Stepwise mutation of a minibinder against an Echinicola DUF3347 domain-containing protein

The starting design is a 72-residue minibinder that lays two helices across loops of its target, a DUF3347 domain-containing protein from Echinicola. All structures and binding outcomes described here come from computation, not measurement.

Target sequence: MKKFKVVGSLLVLTMILAASCNSKKQEETHQHGMEASEQTPATTESGKALAFKEEKSDKVFHHYLTVKNALVEGDAAAASEGAKKLLAVDGFQGQEAAKKIEAASDIAVQRDAFVALSASVEQLVASQVSSGAVYKQYCPMAFEGKGGYWLSDQEAIRNPYYGDKMLTCGRVDKVMGEL

Starting design: NDEDELEIKKFLKEFKLMYPVLMKFIEKNVKKAANGELSEEEIEEALRRIENQSDVMIQKLKDFMLKMARRQ

Here is the predicted structure of the unmutated complex.
Amino acid sequence: MKKFKVVGSLLVLTMILAASCNSKKQEETHQHGMEASEQTPATTESGKALAFKEEKSDKVFHHYLTVKNALVEGDAAAASEGAKKLLAVDGFQGQEAAKKIEAASDIAVQRDAFVALSASVEQLVASQVSSGAVYKQYCPMAFEGKGGYWLSDQEAIRNPYYGDKMLTCGRVDKVMGEL
Amino acid sequence: NDEDELEIKKFLKEFKLMYPVLMKFIEKNVKKAANGELSEEEIEEALRRIENQSDVMIQKLKDFMLKMARRQ
């Protein structure tokens, strides 16, 4: 009973007052990288390049990002192609999700399967990052408010579940590795 | 200050799409609770998700307002 009142109070306070929730990122200030020279890919602030203990892990994450970026752009064909490349990496864990993404022509089906793919790749990243950082990101609006996670090599939010509709919906939930 | 107004319009367009998602999620769970379709644990989880949605909306508003204020 009091639990419902607490939620109601929190919603009102959150919407009316700028109740802080740990705003540790807001660094859309790094949007400036649009004009950056081509030589500055993803190692801006830290100076440490993203690296993995095994070349296989690097290939998996790179192809994972191809899928993520295709979903950001709303490009189902590119997402399918990225998943095909993931499936070519021997021993990669996440094949069930990647097969669904590769086989589908409907981006909604691909985005649904991408949740499970992101969870599988997160396990790899957590054990295999040896330099730099990977950002675990989260949009609480995804999937009719159930929420959805994904991974990025960049801190900036580019939402793969909404694409252009809510491109910046999300936050960094966790950083894996060191900047 | 046409550049600022365009940026404000883009922000508000995206921000306004978040409210229907939150309200539909609340409505769905309120109806399920009223029908006895949610356990106490499921109610707590729904409330936690509602809090997360609200927090993201407020954080995005805060970040945008600070960004605009710092440009002055």
């Amino acid at each position: 009973m009091k639990k419902f009142k607490v939620v109601g109070s929190l919603l009102v306070l959150t919407m009316i007052l700028a109740a802080s929730c740990n705003s540790k990122k807001q660094e859309e200030t790094h949007q400036h990288g649009m004009e950056a020279s081509e030589q500055t890919p993803a190692t801006t602030e830290s100076g440490k390049a993203l690296a993995f203990k095994e070349e296989k892990s690097d290939k998996v994450f790179h192809h994972y990002l191809t899928v993520k970026n295709a979903l950001v752009e709303g490009d189902a064909a590119a997402a399918s192609e990225g998943a095909k490349k993931l499936l070519a990496v021997d021993g990669f864990q996440g094949q069930e999700a990647a097969k669904k993404i590769e086989a589908a022509s409907d981006i909604a089906v691909q985005r649904d399967a991408f949740v499970a793919l992101s969870a599988s790749v997160e396990q790899l990243v957590a054990s295999q990052v040896s330099s730099g950082a990977v950002y675990k990101q989260y949009c609480p609006m995804a999937f009719e408010g159930k929420g959805g996670y994904w991974l990025s090599d960049q801190e900036a939010i580019r939402n793969p579940y909404y694409g252009d509709k809510m491109l910046t919906c999300g936050r960094v939930d966790k950083v894996m590795g060191e900047l | 200050n046409d550049e600022d107004e365009l940026e404000i319009k883009k922000f508000l367009k995206e921000f306004k799409l978040m409210y229907p998602v939150l309200m539909k999620f609340i409505e769905k769970n309120v109806k399920k609770a009223a029908n006895g379709e949610l356990s106490e644990e499921e109610i707590e989880e729904a409330l936690r998700r509602i809090e997360n949605q609200s927090d993201v909306m407020i954080q995005k508003l805060k970040d945008f307002m600070l960004k605009m204020a710092r440009r002055q």

On the binder's first helix, E14 hydrogen-bonds to target L167 and T168, while L17, M18 and V21 cover a patch around target M141 and M166. On the second, R49 and Q53 hydrogen-bond to the backbone of target K146 and G145, respectively, V56 and M57 rest against target P140 and M141, and K60 bonds to target T168. Mutations always refer to the binder, and residues numbered above 72 always belong to the target. Each step is compared with the working design, the best so far.

Step 1 introduces Q53R/I58P. Besides its bond to G145, Q53 touches target P140 and M141; I58 has no stable contact. The predicted effect is much weaker binding, and the pair is dropped. No reliable binding mode emerges. Proline probably disrupts the second helix, although arginine may also fit poorly.

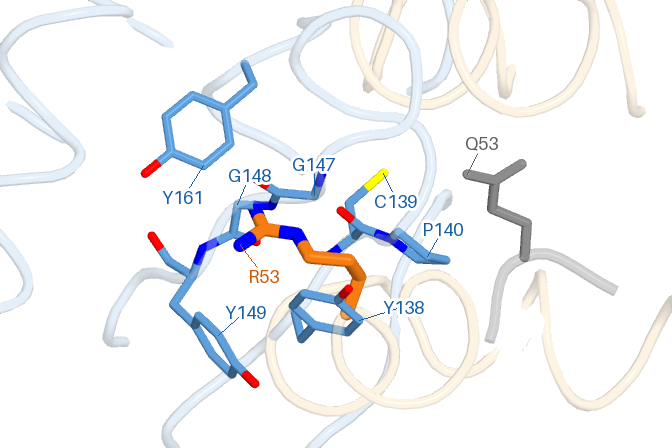
Q53R near target Y138, P140 and G147, with the old side chain gray, the new one orange and target residues blue. These views use one predicted model apiece and draw its polar contacts as dashes; the text follows the consensus of the predictions, so the two can differ.

Step 2 introduces R49Y/I58M, replacing the arginine that lies against target K146 and bonds to its backbone, along with the noncontacting I58. Against the working design, the variant is predicted to be far worse and is discarded. Its placement is uncertain; losing the backbone bond is one possible cause.

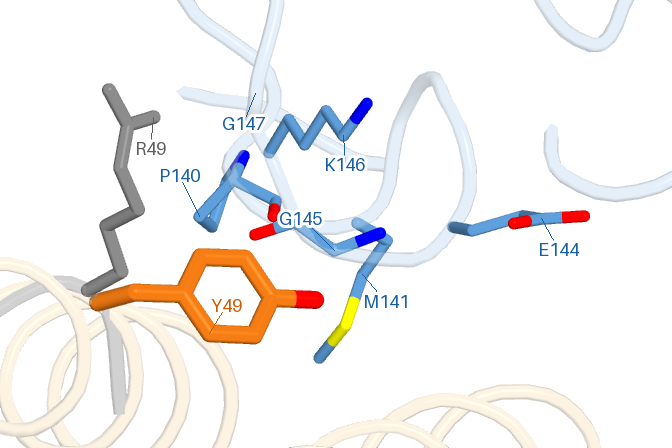
R49Y beside target E144, G145 and K146.

Step 3 introduces M18Q/L66F. M18 nestles among target M141, M166 and C169, whereas L66 has no regular partner. With these mutations in place, the binder is expected to bind far worse, and neither is kept. No dependable complex forms in the model. A polar amide plausibly suits this nonpolar, sulfur-rich patch poorly, though L66F could contribute.

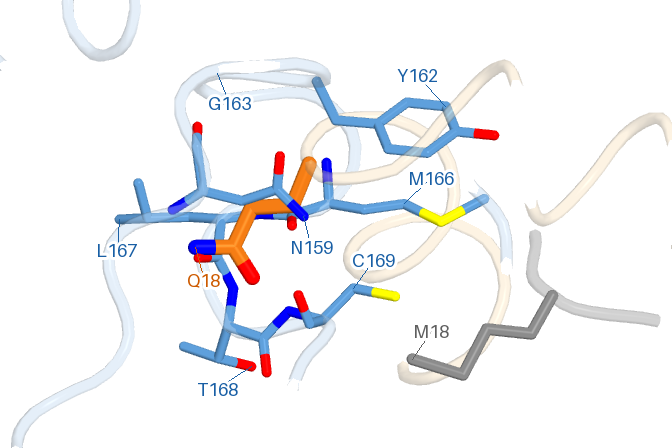
M18Q near target Y162, M166 and C169.

Step 4 introduces L47I/Q53M. L47 grazes target K3 and V7, and Q53 contacts P140, M141 and G145. The computed effect is that binding gets much weaker, so the working design stands. The variant has no well-defined position. Methionine cannot reproduce glutamine's hydrogen bond, on which the starting interface may depend.

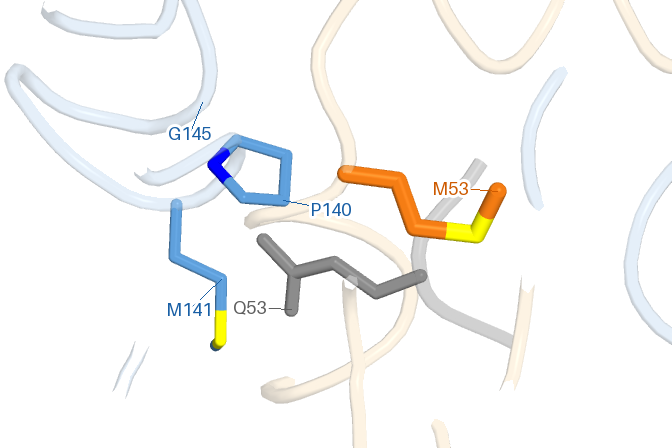
Q53M beside target P140, M141 and G145.

Step 5 introduces N52T/Q53M, changing the same glutamine together with N52, which brushes target Y138, P140 and R171. Relative to the working design, the prediction is far worse, and the pair is set aside. Placement is again unresolved. Suspicion falls on the shared Q53M, but neither step isolates it.

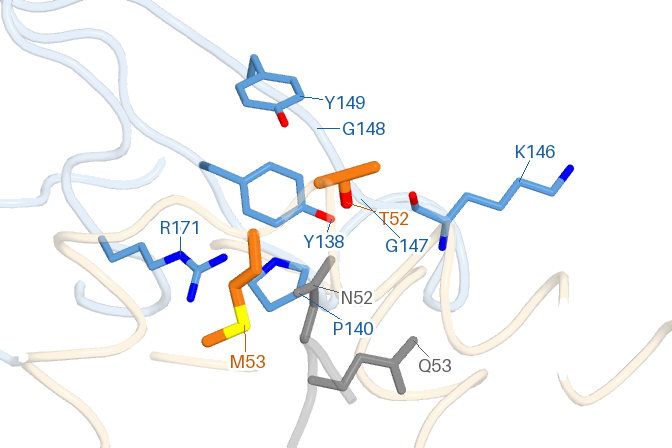
N52T/Q53M near target Y138, P140 and R171.

Step 6 introduces F25Y/V56Y. F25 sits against target G145, and V56 against P140. With both tyrosines in place, the binder is predicted to bind better and becomes the working design. Y25 retains the G145 contact, while Y56 spans P140, C169 and G170 and hydrogen-bonds to the backbone of T168 and G170. The binder shifts: V21 meets target E144, Q53 packs against G145, and K60 stops packing against T168. The reach and hydroxyl of Y56 offer a likely explanation, although the two mutations are not separated.

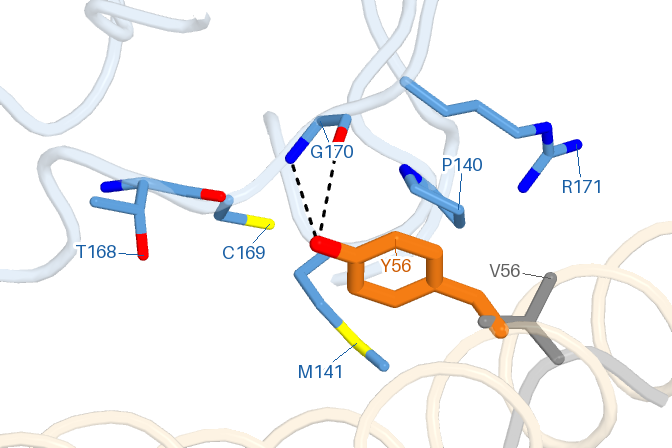
V56Y among target P140, T168, C169 and G170.

Step 7 introduces D55R/I58P at two second-helix positions without persistent target contacts. The expected effect is much weaker binding, and both are rejected. The model cannot place the binder with confidence. As in step 1, proline may break the helix, since it lacks a backbone amide hydrogen; the charge reversal may also matter.

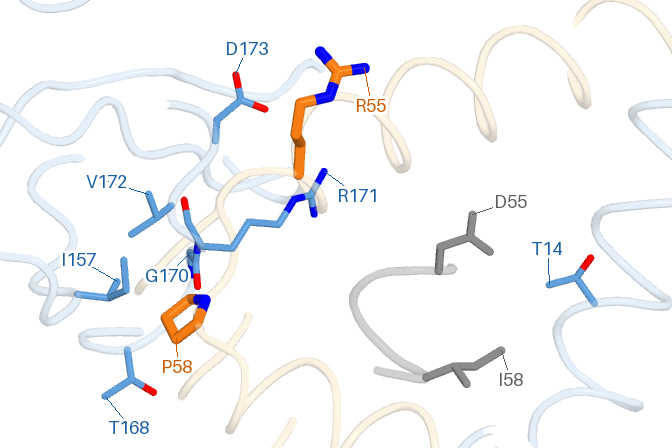
D55R/I58P with target T14, R171 and D173.

Step 8 introduces E14K/Y56L. E14 touches target M166 and bonds to the L167 and T168 backbone and the T168 side chain, while Y56 engages P140 and T168 through G170. Compared with the working design, the variant is modelled as far worse and is not retained. No reliable orientation is found, perhaps because two sets of hydrogen bonds to one loop are disturbed together.

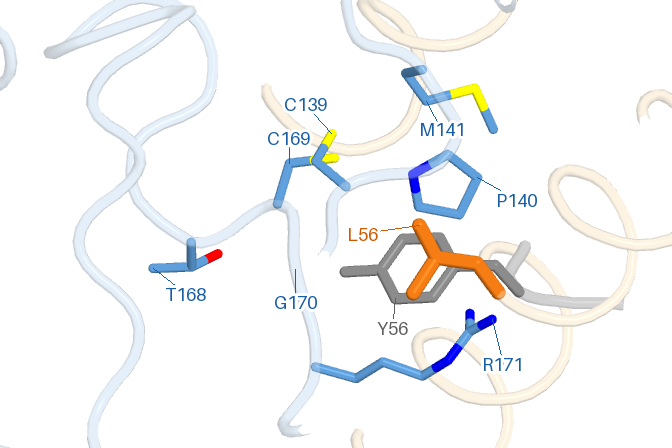
Y56L near target P140, T168, C169 and G170.

Step 9 introduces L17E/Y19F. L17 lies against target K165 and M166; Y19 has no stable contact. With this pair in place, the binder is expected to bind better, and both are carried forward. E17 keeps the same neighbors, and F19 gains no steady partner. In the shifted complex, Y25 moves from G145 to E144, K28 forms a salt bridge with E144, and R49 reaches G145, while V21 leaves E144 and Q53 leaves P140. Glutamate may complement the positive K165, though no salt bridge between them appears, or the gain may arise from the repositioning.

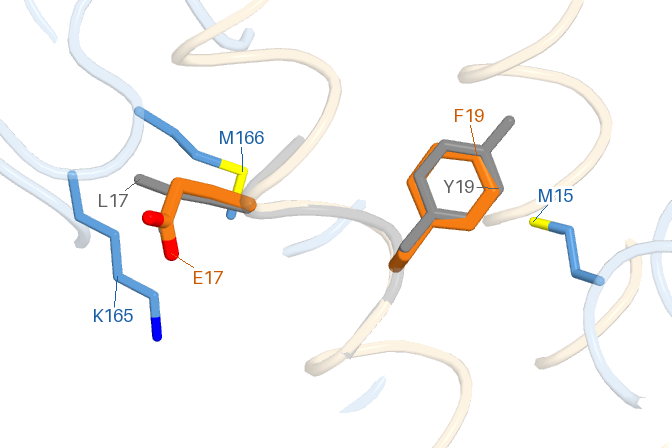
L17E/Y19F with target M15, K165 and M166.

Step 10 introduces R49K/I50P. R49 now runs along target E144 through K146, bonds to the F143 and E144 backbone and forms a salt bridge with E144; I50 makes no lasting contact. The predicted effect is far weaker binding, leaving the working design unchanged. The bound arrangement is uncertain. Lysine preserves the charge but offers fewer hydrogen bonds, and the adjacent proline probably distorts the helix.

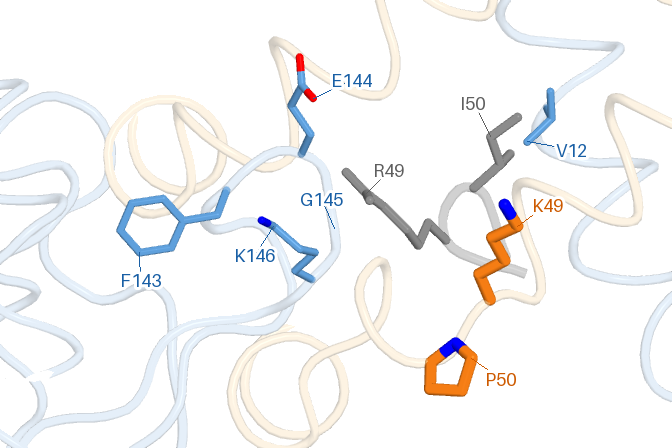
R49K/I50P near target F143, E144 and K146.

Step 11 introduces E17F/R49Y. E17 contacts target K165 and M166, and R49 holds the loop from F143 to K146. Against the working design, the variant is computed to be worse and is dropped. The binder shifts, F17 adds a contact with Y162, and Q53 bonds to the E144 backbone. Y49 still touches G145 and K146 but lacks arginine's hydrogen bonds and salt bridge, a loss that may outweigh the additions.

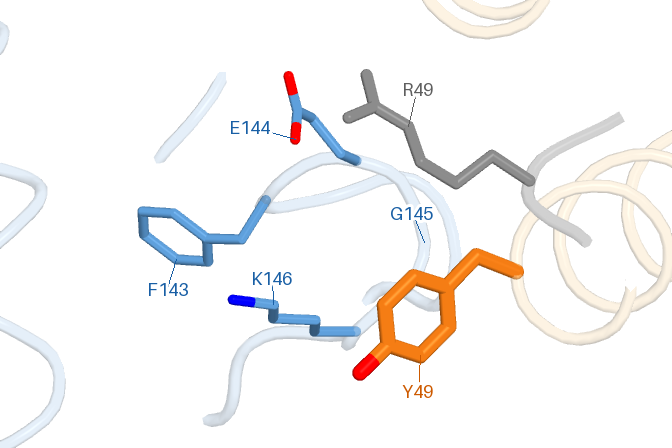
R49Y beside target F143, E144, G145 and K146.

Step 12 introduces E17D/R49A, shortening the same two side chains that meet the K165 and E144 loops. With these in place, the binder is predicted to bind far worse, and neither is adopted. It sits in a different orientation, with D17 only grazing K165 and A49 skimming P140 and M141. Both residues seem too short to maintain the earlier contacts.

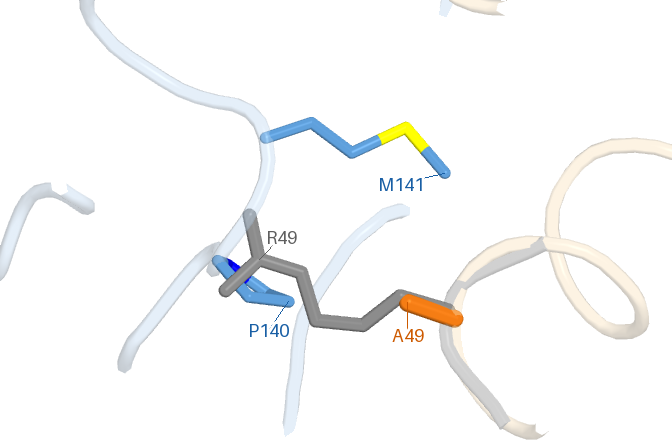
R49A near target P140 and M141.

Step 13 introduces E17D/N52H. E17 rests on target K165 and M166, and N52 now bonds to the G145 backbone. The modelled effect is weaker binding, so the pair is discarded. After a shift, H52 bonds to Y138 and packs against Y138 and P140, while D17 hardly reaches its neighbors. The new contacts apparently do not repay the reduced packing and lost G145 bond.

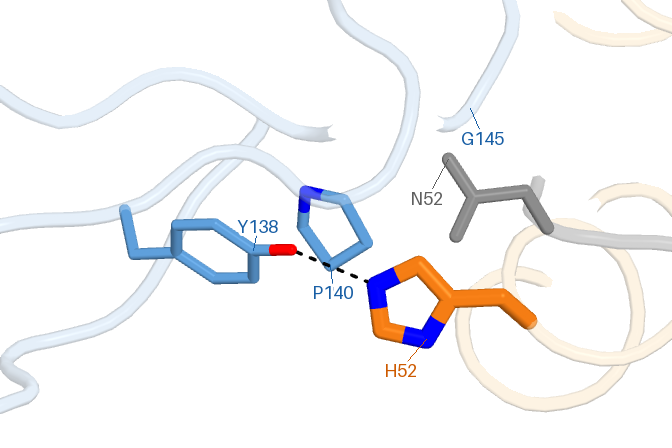
N52H among target Y138, P140 and G145.

Step 14 introduces L47I/Q53M, the pair from step 4. Here L47 has no consistent contact, and Q53 touches target M141 and G145. Relative to the working design, the prediction is better, and both mutations are adopted. I47 has no steady partner either, while M53 lies against M141, E144 and G145 in a shifted complex. Context probably explains the reversal: Q53 has already lost its backbone hydrogen bond, so methionine can add packing without that sacrifice.

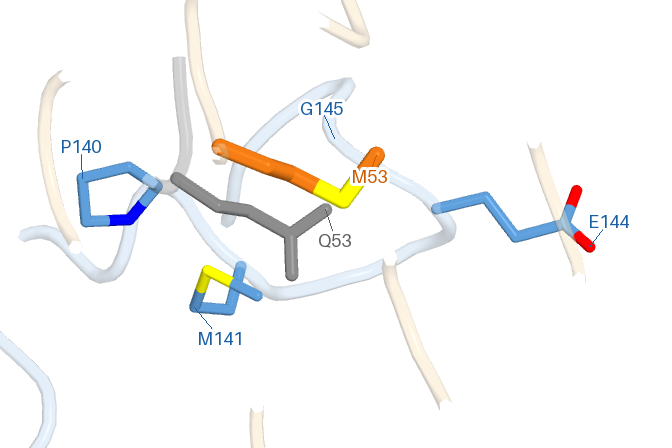
Q53M beside target M141, E144 and G145.

Step 15 introduces F15L/L22S. F15 leans on target I16, and L22 lightly contacts target L13. With these mutations in place, the binder is expected to bind far worse, and they are rejected. No convincing complex is obtained. The smaller side chains may weaken nonpolar packing against the target helix or within the binder itself.

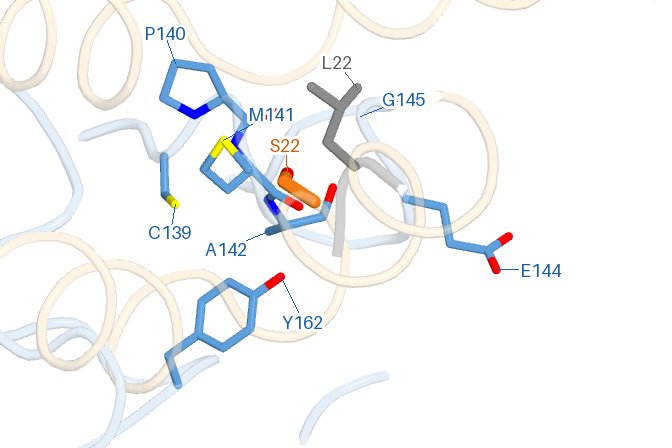
L22S near target M141, E144 and Y162.

Step 16 introduces D2N/P20D at first-helix positions lacking stable target contacts. The predicted effect is binding that is neither clearly stronger nor weaker, and the working design stays. The binder shifts, but neither new residue engages the target. Removing this helical proline brings no evident benefit in this pairing.

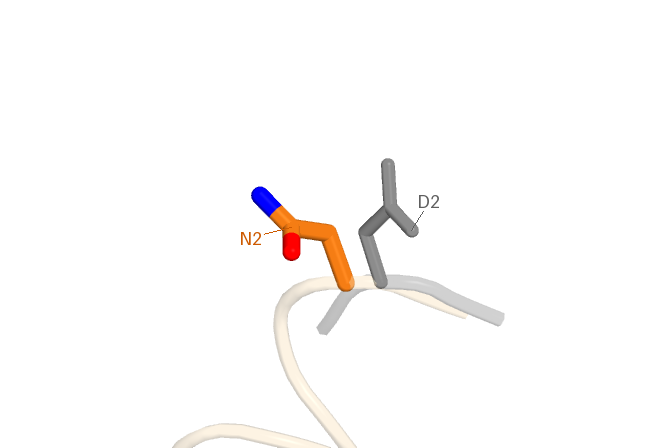
D2N, with no target residue close enough to be drawn.

Step 17 introduces K13E/M57E. Binder K13 forms a salt bridge with target D164, and M57 contacts target L13 and M141. Compared with the working design, the variant is predicted to be far worse and is dropped. Its position cannot be established. E13 would plausibly repel D164, while E57 would put a charge against nonpolar side chains.

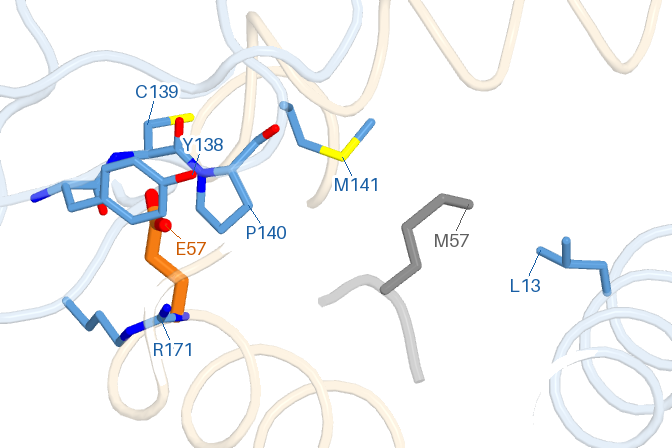
M57E near target L13, P140 and M141.

The best design overall is that of step 14, carrying L17E/Y19F/F25Y/L47I/Q53M/V56Y. It is predicted to bind far better than the start, with a confidently modelled interface.

Final design: NDEDELEIKKFLKEFKEMFPVLMKYIEKNVKKAANGELSEEEIEEAIRRIENMSDYMIQKLKDFMLKMARRQ

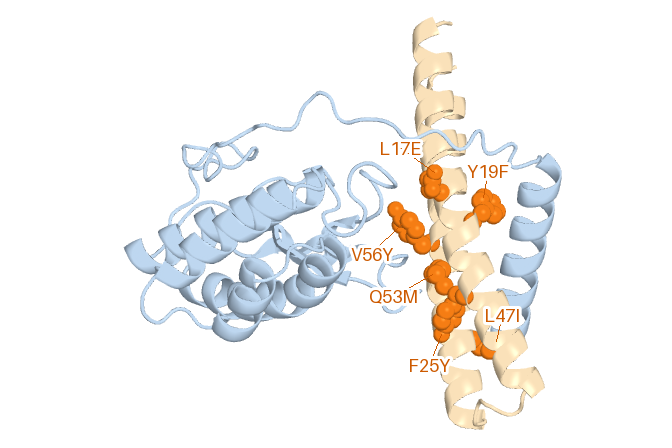
The final complex, with the target pale blue, the binder pale orange and side chains that differ from the start as orange spheres.

The predictions favor a nonpolar center over target P140, M141 and M166, supplied by binder M18, V21, M53, Y56 and M57. Further hydrophobic residues, binder F15, F19, I58 and L61, meet the target helix bearing V12, I16 and L17. Around this center, they favor side chains that hydrogen-bond to loop backbone: E14 and K60 at target T168, Y56 at G170, N52 at G145, and R49 at F143 and E144. Complementary charges line the edge, with binder K28 and R49 paired to target E144, K13 to target D164, and D55 to target K5. Designs with glutamate at binder position 17 fare better than those with the shorter aspartate, and methionine at 53 is favored only in the background where glutamine no longer makes its hydrogen bond.

Because the mutations come in pairs, individual contributions remain inferences. With that limit, the predictions disfavor prolines in the second helix, polar or smaller replacements in the nonpolar contacts, charge reversals at binder positions 13 and 14, and loss of the arginine at 49 or the tyrosine at 56.